The target is ORF079: MPEDFKEFSVKVWRTNSNMTQQDVADKLGVTKQSVIRWEKDSTELKGLQLYALAKLFNTEVDYIKAKKI

The starting nanobody, numbered sequentially along its chain, is: QVQLQESGGGLVQAGGSLRLSCAASGGNRPILMAAWFRQAPGKAREFAAGIIWPDGSTDYEDSVKGRFTISRDNAKNTMYLQMNSLKPEDTAVYYCAATHRLGYTVGRSASDYDYWGKGTQVTVSS

Every structure and every effect on binding described here was computed, not measured.

## Variant 1: positions 102 and 104

L102→Y and Y104→G, both in the nanobody's CDR3, were predicted to impair binding. Neither this variant nor the starting design settled into a reliable position on the target, so no contacts could explain the difference. The starting design remained the parent, the best design so far.

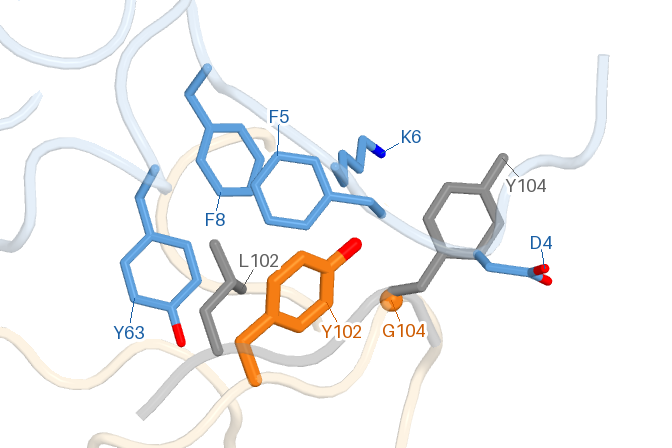
L102→Y and Y104→G near target D4, K6 and Y63, with old side chains gray, new ones orange and target residues blue. Here and below, any dashes link polar atoms that lie close in one sampled model; some don't hold up in repeat predictions, and the text doesn't count them.

## Variant 2: positions 55, 102 and 104

D55→I in CDR2, with L102→I and Y104→L in CDR3, was also predicted to impair binding. The set removed a charge and an aromatic ring in favor of aliphatic side chains, but the placement stayed uncertain and the cause unclear.

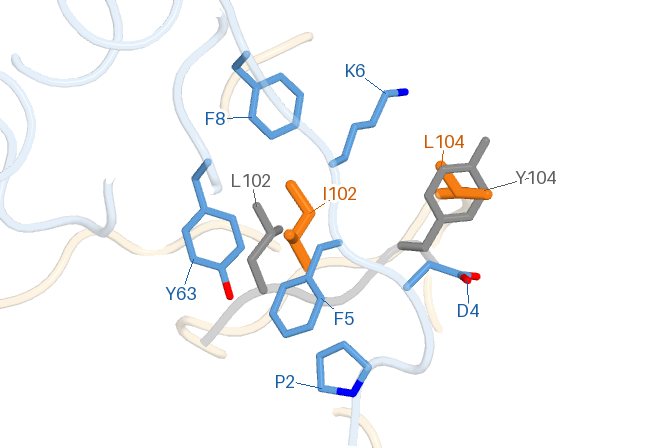
L102→I and Y104→L near target D4, F5, K6 and Y63.

## Variant 3: positions 32 and 57

Pairing L32→I in CDR1 with S57→D in CDR2 left predicted binding essentially unchanged. There was still no dependable interface to interpret, and neither replacement was kept.

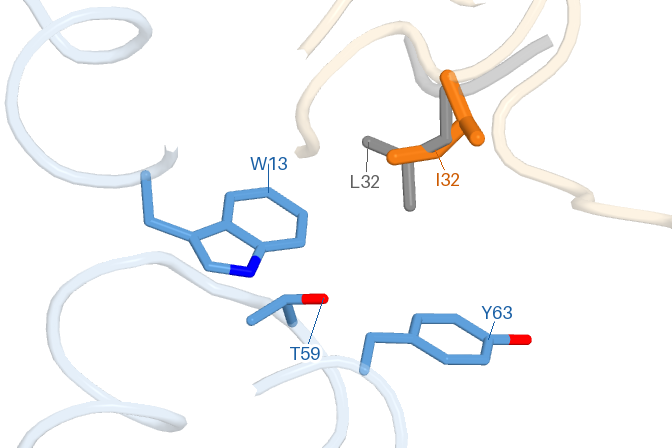
L32→I near target W13, T59 and Y63.

## Variant 4: positions 52, 54 and 55

Three CDR2 replacements, I52→G, P54→T and D55→V, were together predicted to impair binding. Adding glycine and removing proline can loosen a loop, although without a trustworthy complex that explanation remained a guess.

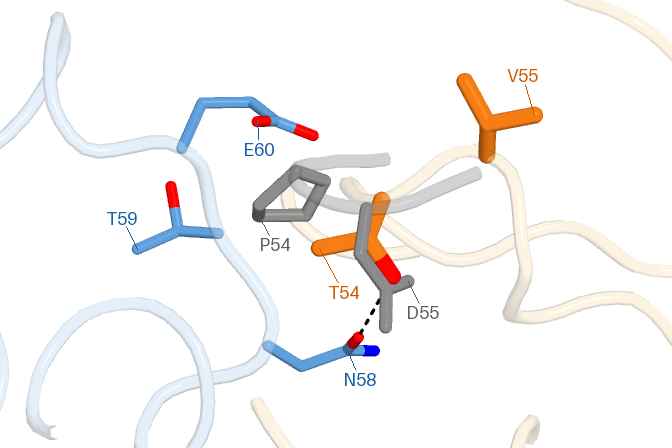
P54→T and D55→V near target N58, T59 and E60, with the old binder overlaid on the new pose.

## Variant 5: positions 52, 57 and 100

With I52→A and S57→E in CDR2 and H100→Y in CDR3, the prediction was for impaired binding. The nanobody's placement was again unresolved, leaving no contacts to account for the result.

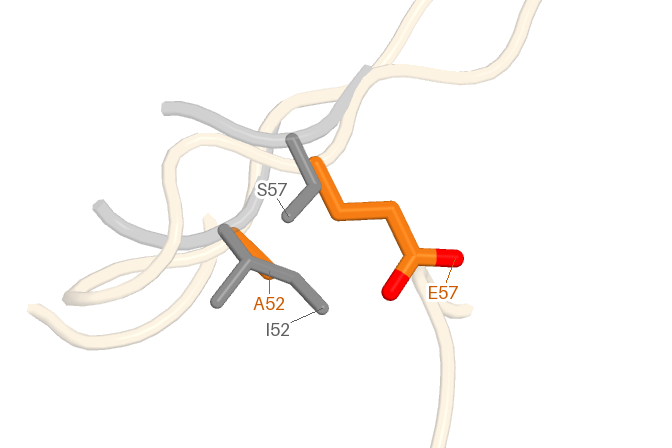
I52→A and S57→E, with the old binder overlaid on the new pose and no target residue close enough to draw.

## Variant 6: positions 57 and 104

S57→D in CDR2 and Y104→A in CDR3 were predicted to improve binding, and this variant became the parent. A well-defined complex appeared for the first time: D57 formed a salt bridge with target K6, and A104 rested against target D4.

The carboxylate complemented the lysine's positive charge, while alanine may have let CDR3 approach more closely. S57→D had brought no gain alongside L32→I, so it could not be credited alone.

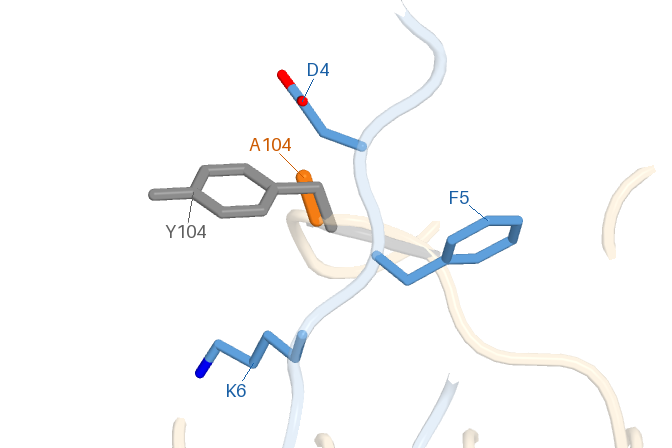
Y104→A beside target D4, F5 and K6.

## Variant 7: positions 28, 52 and 57

N28→V in CDR1, combined with I52→T and D57→Y in CDR2, was predicted to impair binding. In the parent, N28 made a backbone hydrogen bond to target N58, I52 lay against target F8, and D57 paired with target K6. The variant had no reliable placement, plausibly because it gave up both a charge pair and some hydrophobic surface.

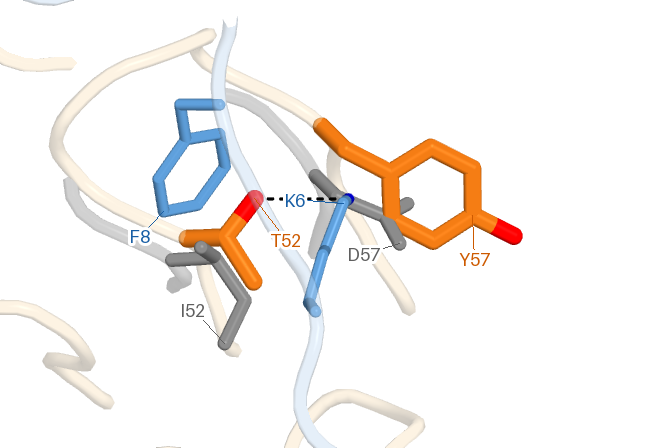
I52→T and D57→Y near target K6 and F8.

## Variant 8: positions 54 and 105

P54→L in CDR2 and T105→R in CDR3 were predicted to improve binding greatly, and both were carried forward. Proline had touched only target F8, whereas leucine also reached V12, W13 and N16 on a target helix. Framework residue N74 gained a hydrogen bond to target N16.

Leucine's longer, nonpolar side chain suited this largely hydrophobic patch. Position 105 made no lasting contact before or after, so leucine was the likelier contributor, though it was not tested alone.

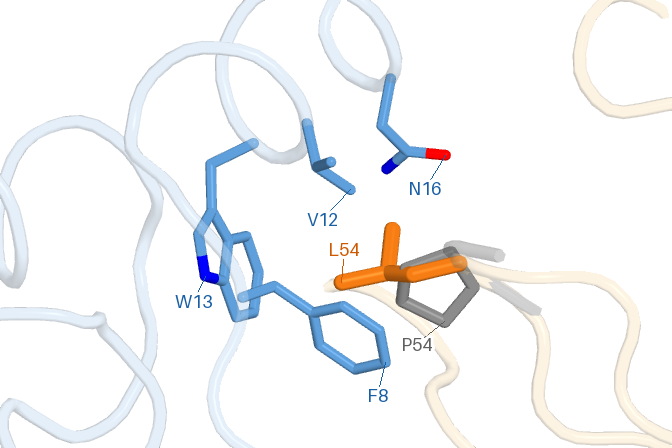
P54→L beside target F8, V12, W13 and N16.

## Variant 9: positions 52 to 54

The CDR2 replacements I52→T, W53→Y and L54→D were predicted to impair binding severely. I52 had packed against target K6 and F8, W53 had only grazed target N16, and L54 had covered the hydrophobic patch. No convincing complex remained. Burying aspartate there would cost it its surrounding water, a likely part of the penalty.

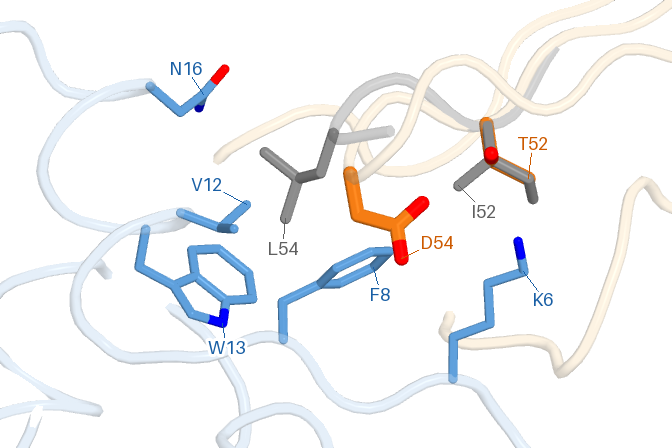
L54→D and I52→T near target K6, F8, V12 and W13, with the variant overlaid on the parent's pose.

## Variant 10: positions 32, 102 and 104

For L32→I in CDR1 with L102→D and A104→H in CDR3, predicted binding was strongly impaired. The parent's L32 lay against target W13 and Y63. L102 packed against target K6, F8 and Y63, with a backbone hydrogen bond to Y63, and A104 bonded backbone to backbone with target D4.

The variant's placement became uncertain. A charge among aromatic rings and extra bulk beside a backbone pairing could both have contributed.

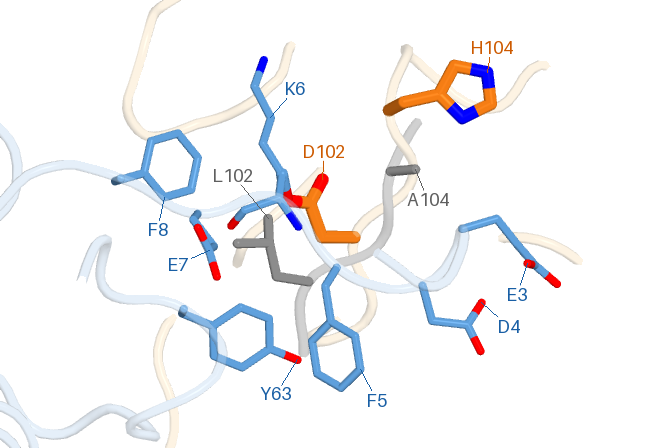
L102→D and A104→H near target D4, K6, F8 and Y63.

## Variant 11: positions 55 and 101

A large impairment of binding was predicted for D55→M in CDR2 with R101→W in CDR3. D55 had formed a salt bridge with target K6 and touched target F8, while R101 merely brushed target Y63. The complex lost its definition, perhaps because methionine could not pair with lysine, though the bulky tryptophan may also have interfered.

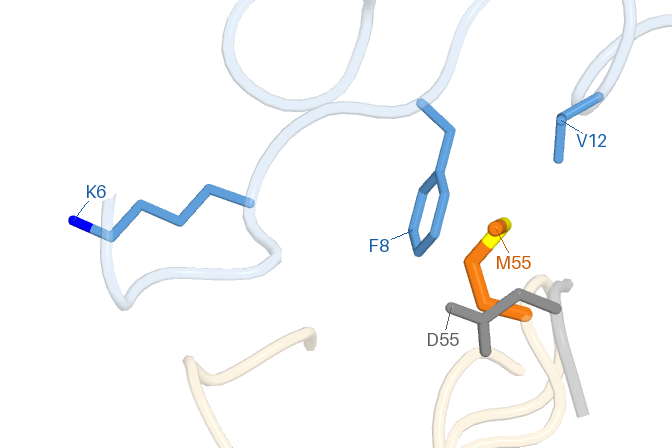
D55→M near target K6, F8 and V12.

## Variant 12: positions 33, 107 and 109

M33→I in CDR1, with G107→K and S109→R in CDR3, was predicted to improve binding, giving a new parent. None of the old residues contacted the target consistently, and of the new ones only K107 grazed it, at E3. Added positive charge may have suited the target's acidic E3 and D4, but the contacts explained little.

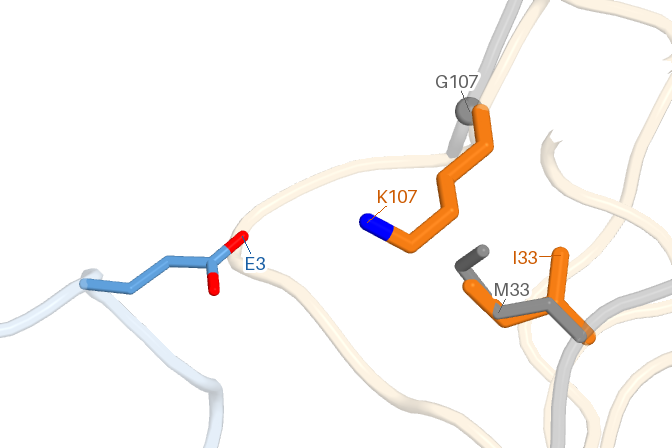
G107→K and M33→I, shown with target E3.

## Variant 13: positions 28, 30 and 54

N28→T and P30→F in CDR1, plus L54→F in CDR2, were predicted to impair binding sharply. N28 had hydrogen-bonded to target N58, P30 had leaned on that same residue, and L54 had fitted against target F8, V12, W13 and N16. The variant found no dependable position. Either phenylalanine may have been too bulky, suggesting that shape mattered as well as hydrophobicity.

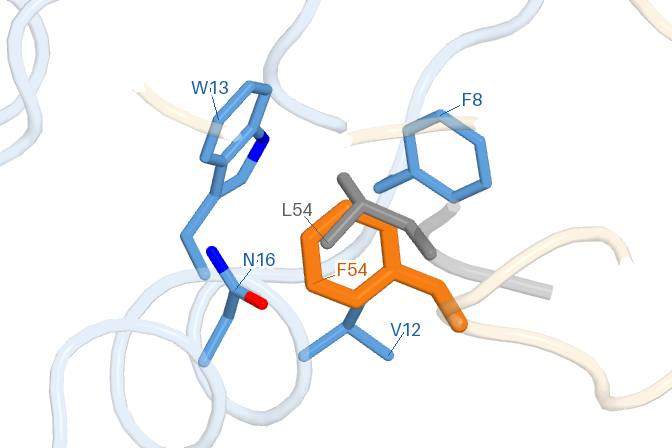
L54→F near target F8, V12, W13 and N16.

## Variant 14: positions 53 and 103

Predicted binding was impaired by W53→S in CDR2 with G103→R in CDR3. Serine lost tryptophan's faint contact with target N16. Glycine's backbone-to-backbone hydrogen bond with target K6 gave way to glancing arginine contacts with target D4, F5, K6 and Y63. Although A104 gained packing against target F5, this apparently did not compensate.

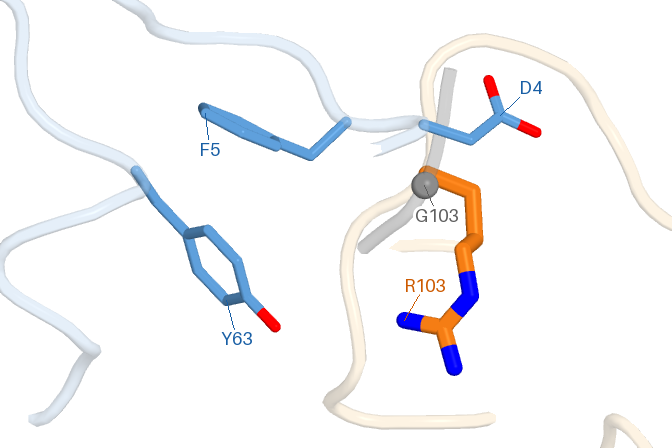
G103→R near target D4, F5 and Y63.

## Variant 15: positions 28 and 29

The CDR1 pair N28→L and R29→S was predicted to impair binding. L28 kept the backbone hydrogen bond to target N58 but lost asparagine's additional bond. Arginine had packed against N58 and formed a salt bridge with target E60, whereas the short, neutral serine only skimmed N58. These polar losses offered a plausible explanation.

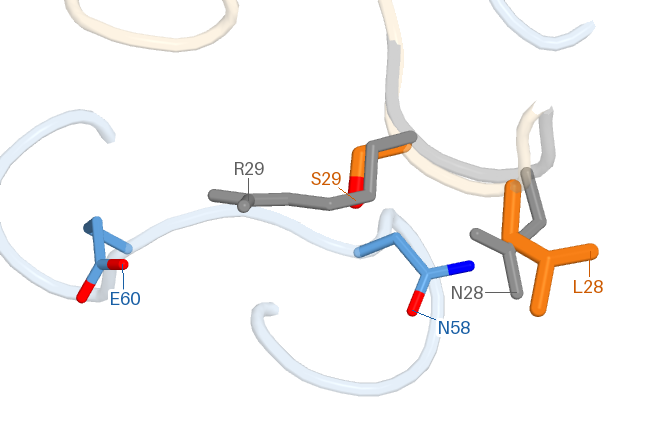
R29→S and N28→L beside target N58 and E60.

## Variant 16: positions 32 and 103

Combining L32→I in CDR1 with G103→V in CDR3 was predicted to impair binding heavily. The parent's L32 had met target W13 and Y63, and G103 had paired with the backbone of target K6, but the variant could not be placed reliably. Both new side chains branch close to the backbone, which may have crowded these sites.

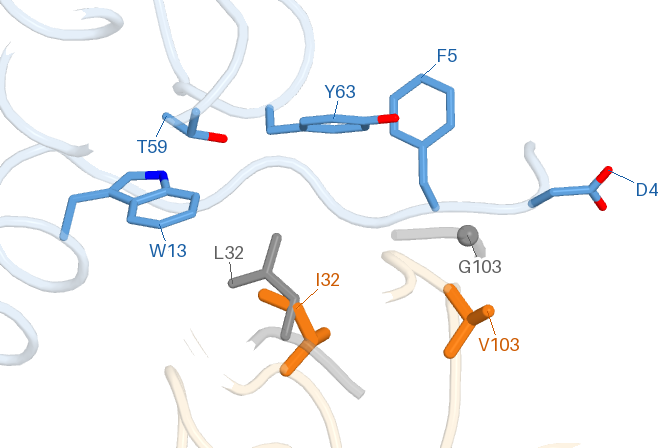
G103→V and L32→I near target D4, F5, W13 and Y63.

## Variant 17: positions 102 and 103

L102→F and G103→N in CDR3 were predicted to impair binding greatly. F102 lost leucine's contacts with target K6, F8 and Y63 and only brushed target D4. N103 packed against target F5, K6 and F8 and hydrogen-bonded to K6's backbone, replacing glycine's backbone-to-backbone bond.

Elsewhere, binder R29, L32 and I52 lost packing against target N58, W13 and K6, respectively. Binder P30 met target W13, while binder W53 and N74 gained hydrogen bonds to target N16 and T15. The larger side chains seemed to have shifted the whole nanobody into a poorer fit.

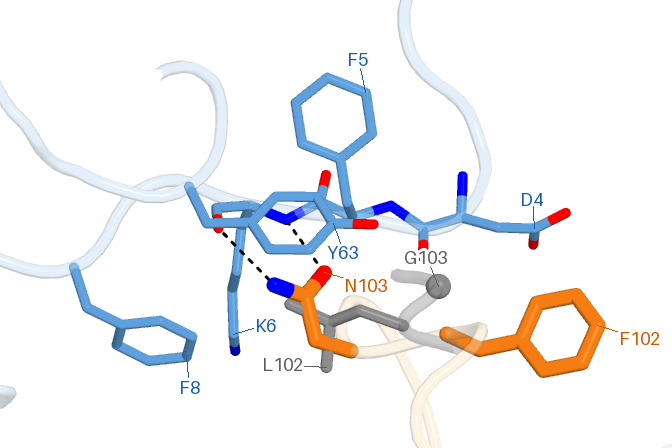
G103→N and L102→F near target D4, K6, F8 and Y63, with the old binder overlaid on the new pose.

## The resulting design

Variant 12 was the best overall, with a well-defined modelled interface and predicted binding greatly improved over the start. It carried M33→I, P54→L, S57→D, Y104→A, T105→R, G107→K and S109→R.

Its sequence is: QVQLQESGGGLVQAGGSLRLSCAASGGNRPILIAAWFRQAPGKAREFAAGIIWLDGDTDYEDSVKGRFTISRDNAKNTMYLQMNSLKPEDTAVYYCAATHRLGARVKRRASDYDYWGKGTQVTVSS

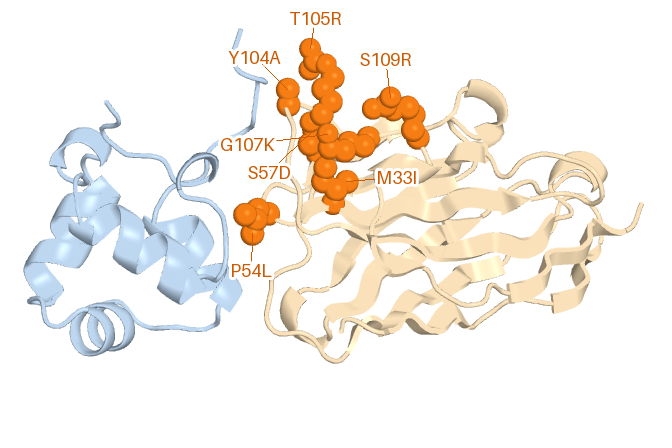
The final complex, with the target pale blue, the binder pale orange and side chains differing from the start as orange spheres.

## What ORF079 wants from a binder

The predictions favored medium-sized aliphatic side chains against the target's hydrophobic surface: L54 on F8, V12 and W13, L32 on W13 and Y63, and L102 on K6, F8 and Y63. Target K6 also drew packing from binder I52 and salt bridges from binder D55 and D57. Small residues, G103 and A104, suited backbone pairing with target K6 and D4. In CDR1, polar N28 and compact P30 met target N58, while positively charged R29 paired with target E60.

The predictions argued against acidic or aromatic residues at binder positions 54 and 102, any of the tested departures from glycine at 103, and stripping the charges from 29, 55 or 57. Because every variant combined replacements, these preferences remained inferences from groups of changes.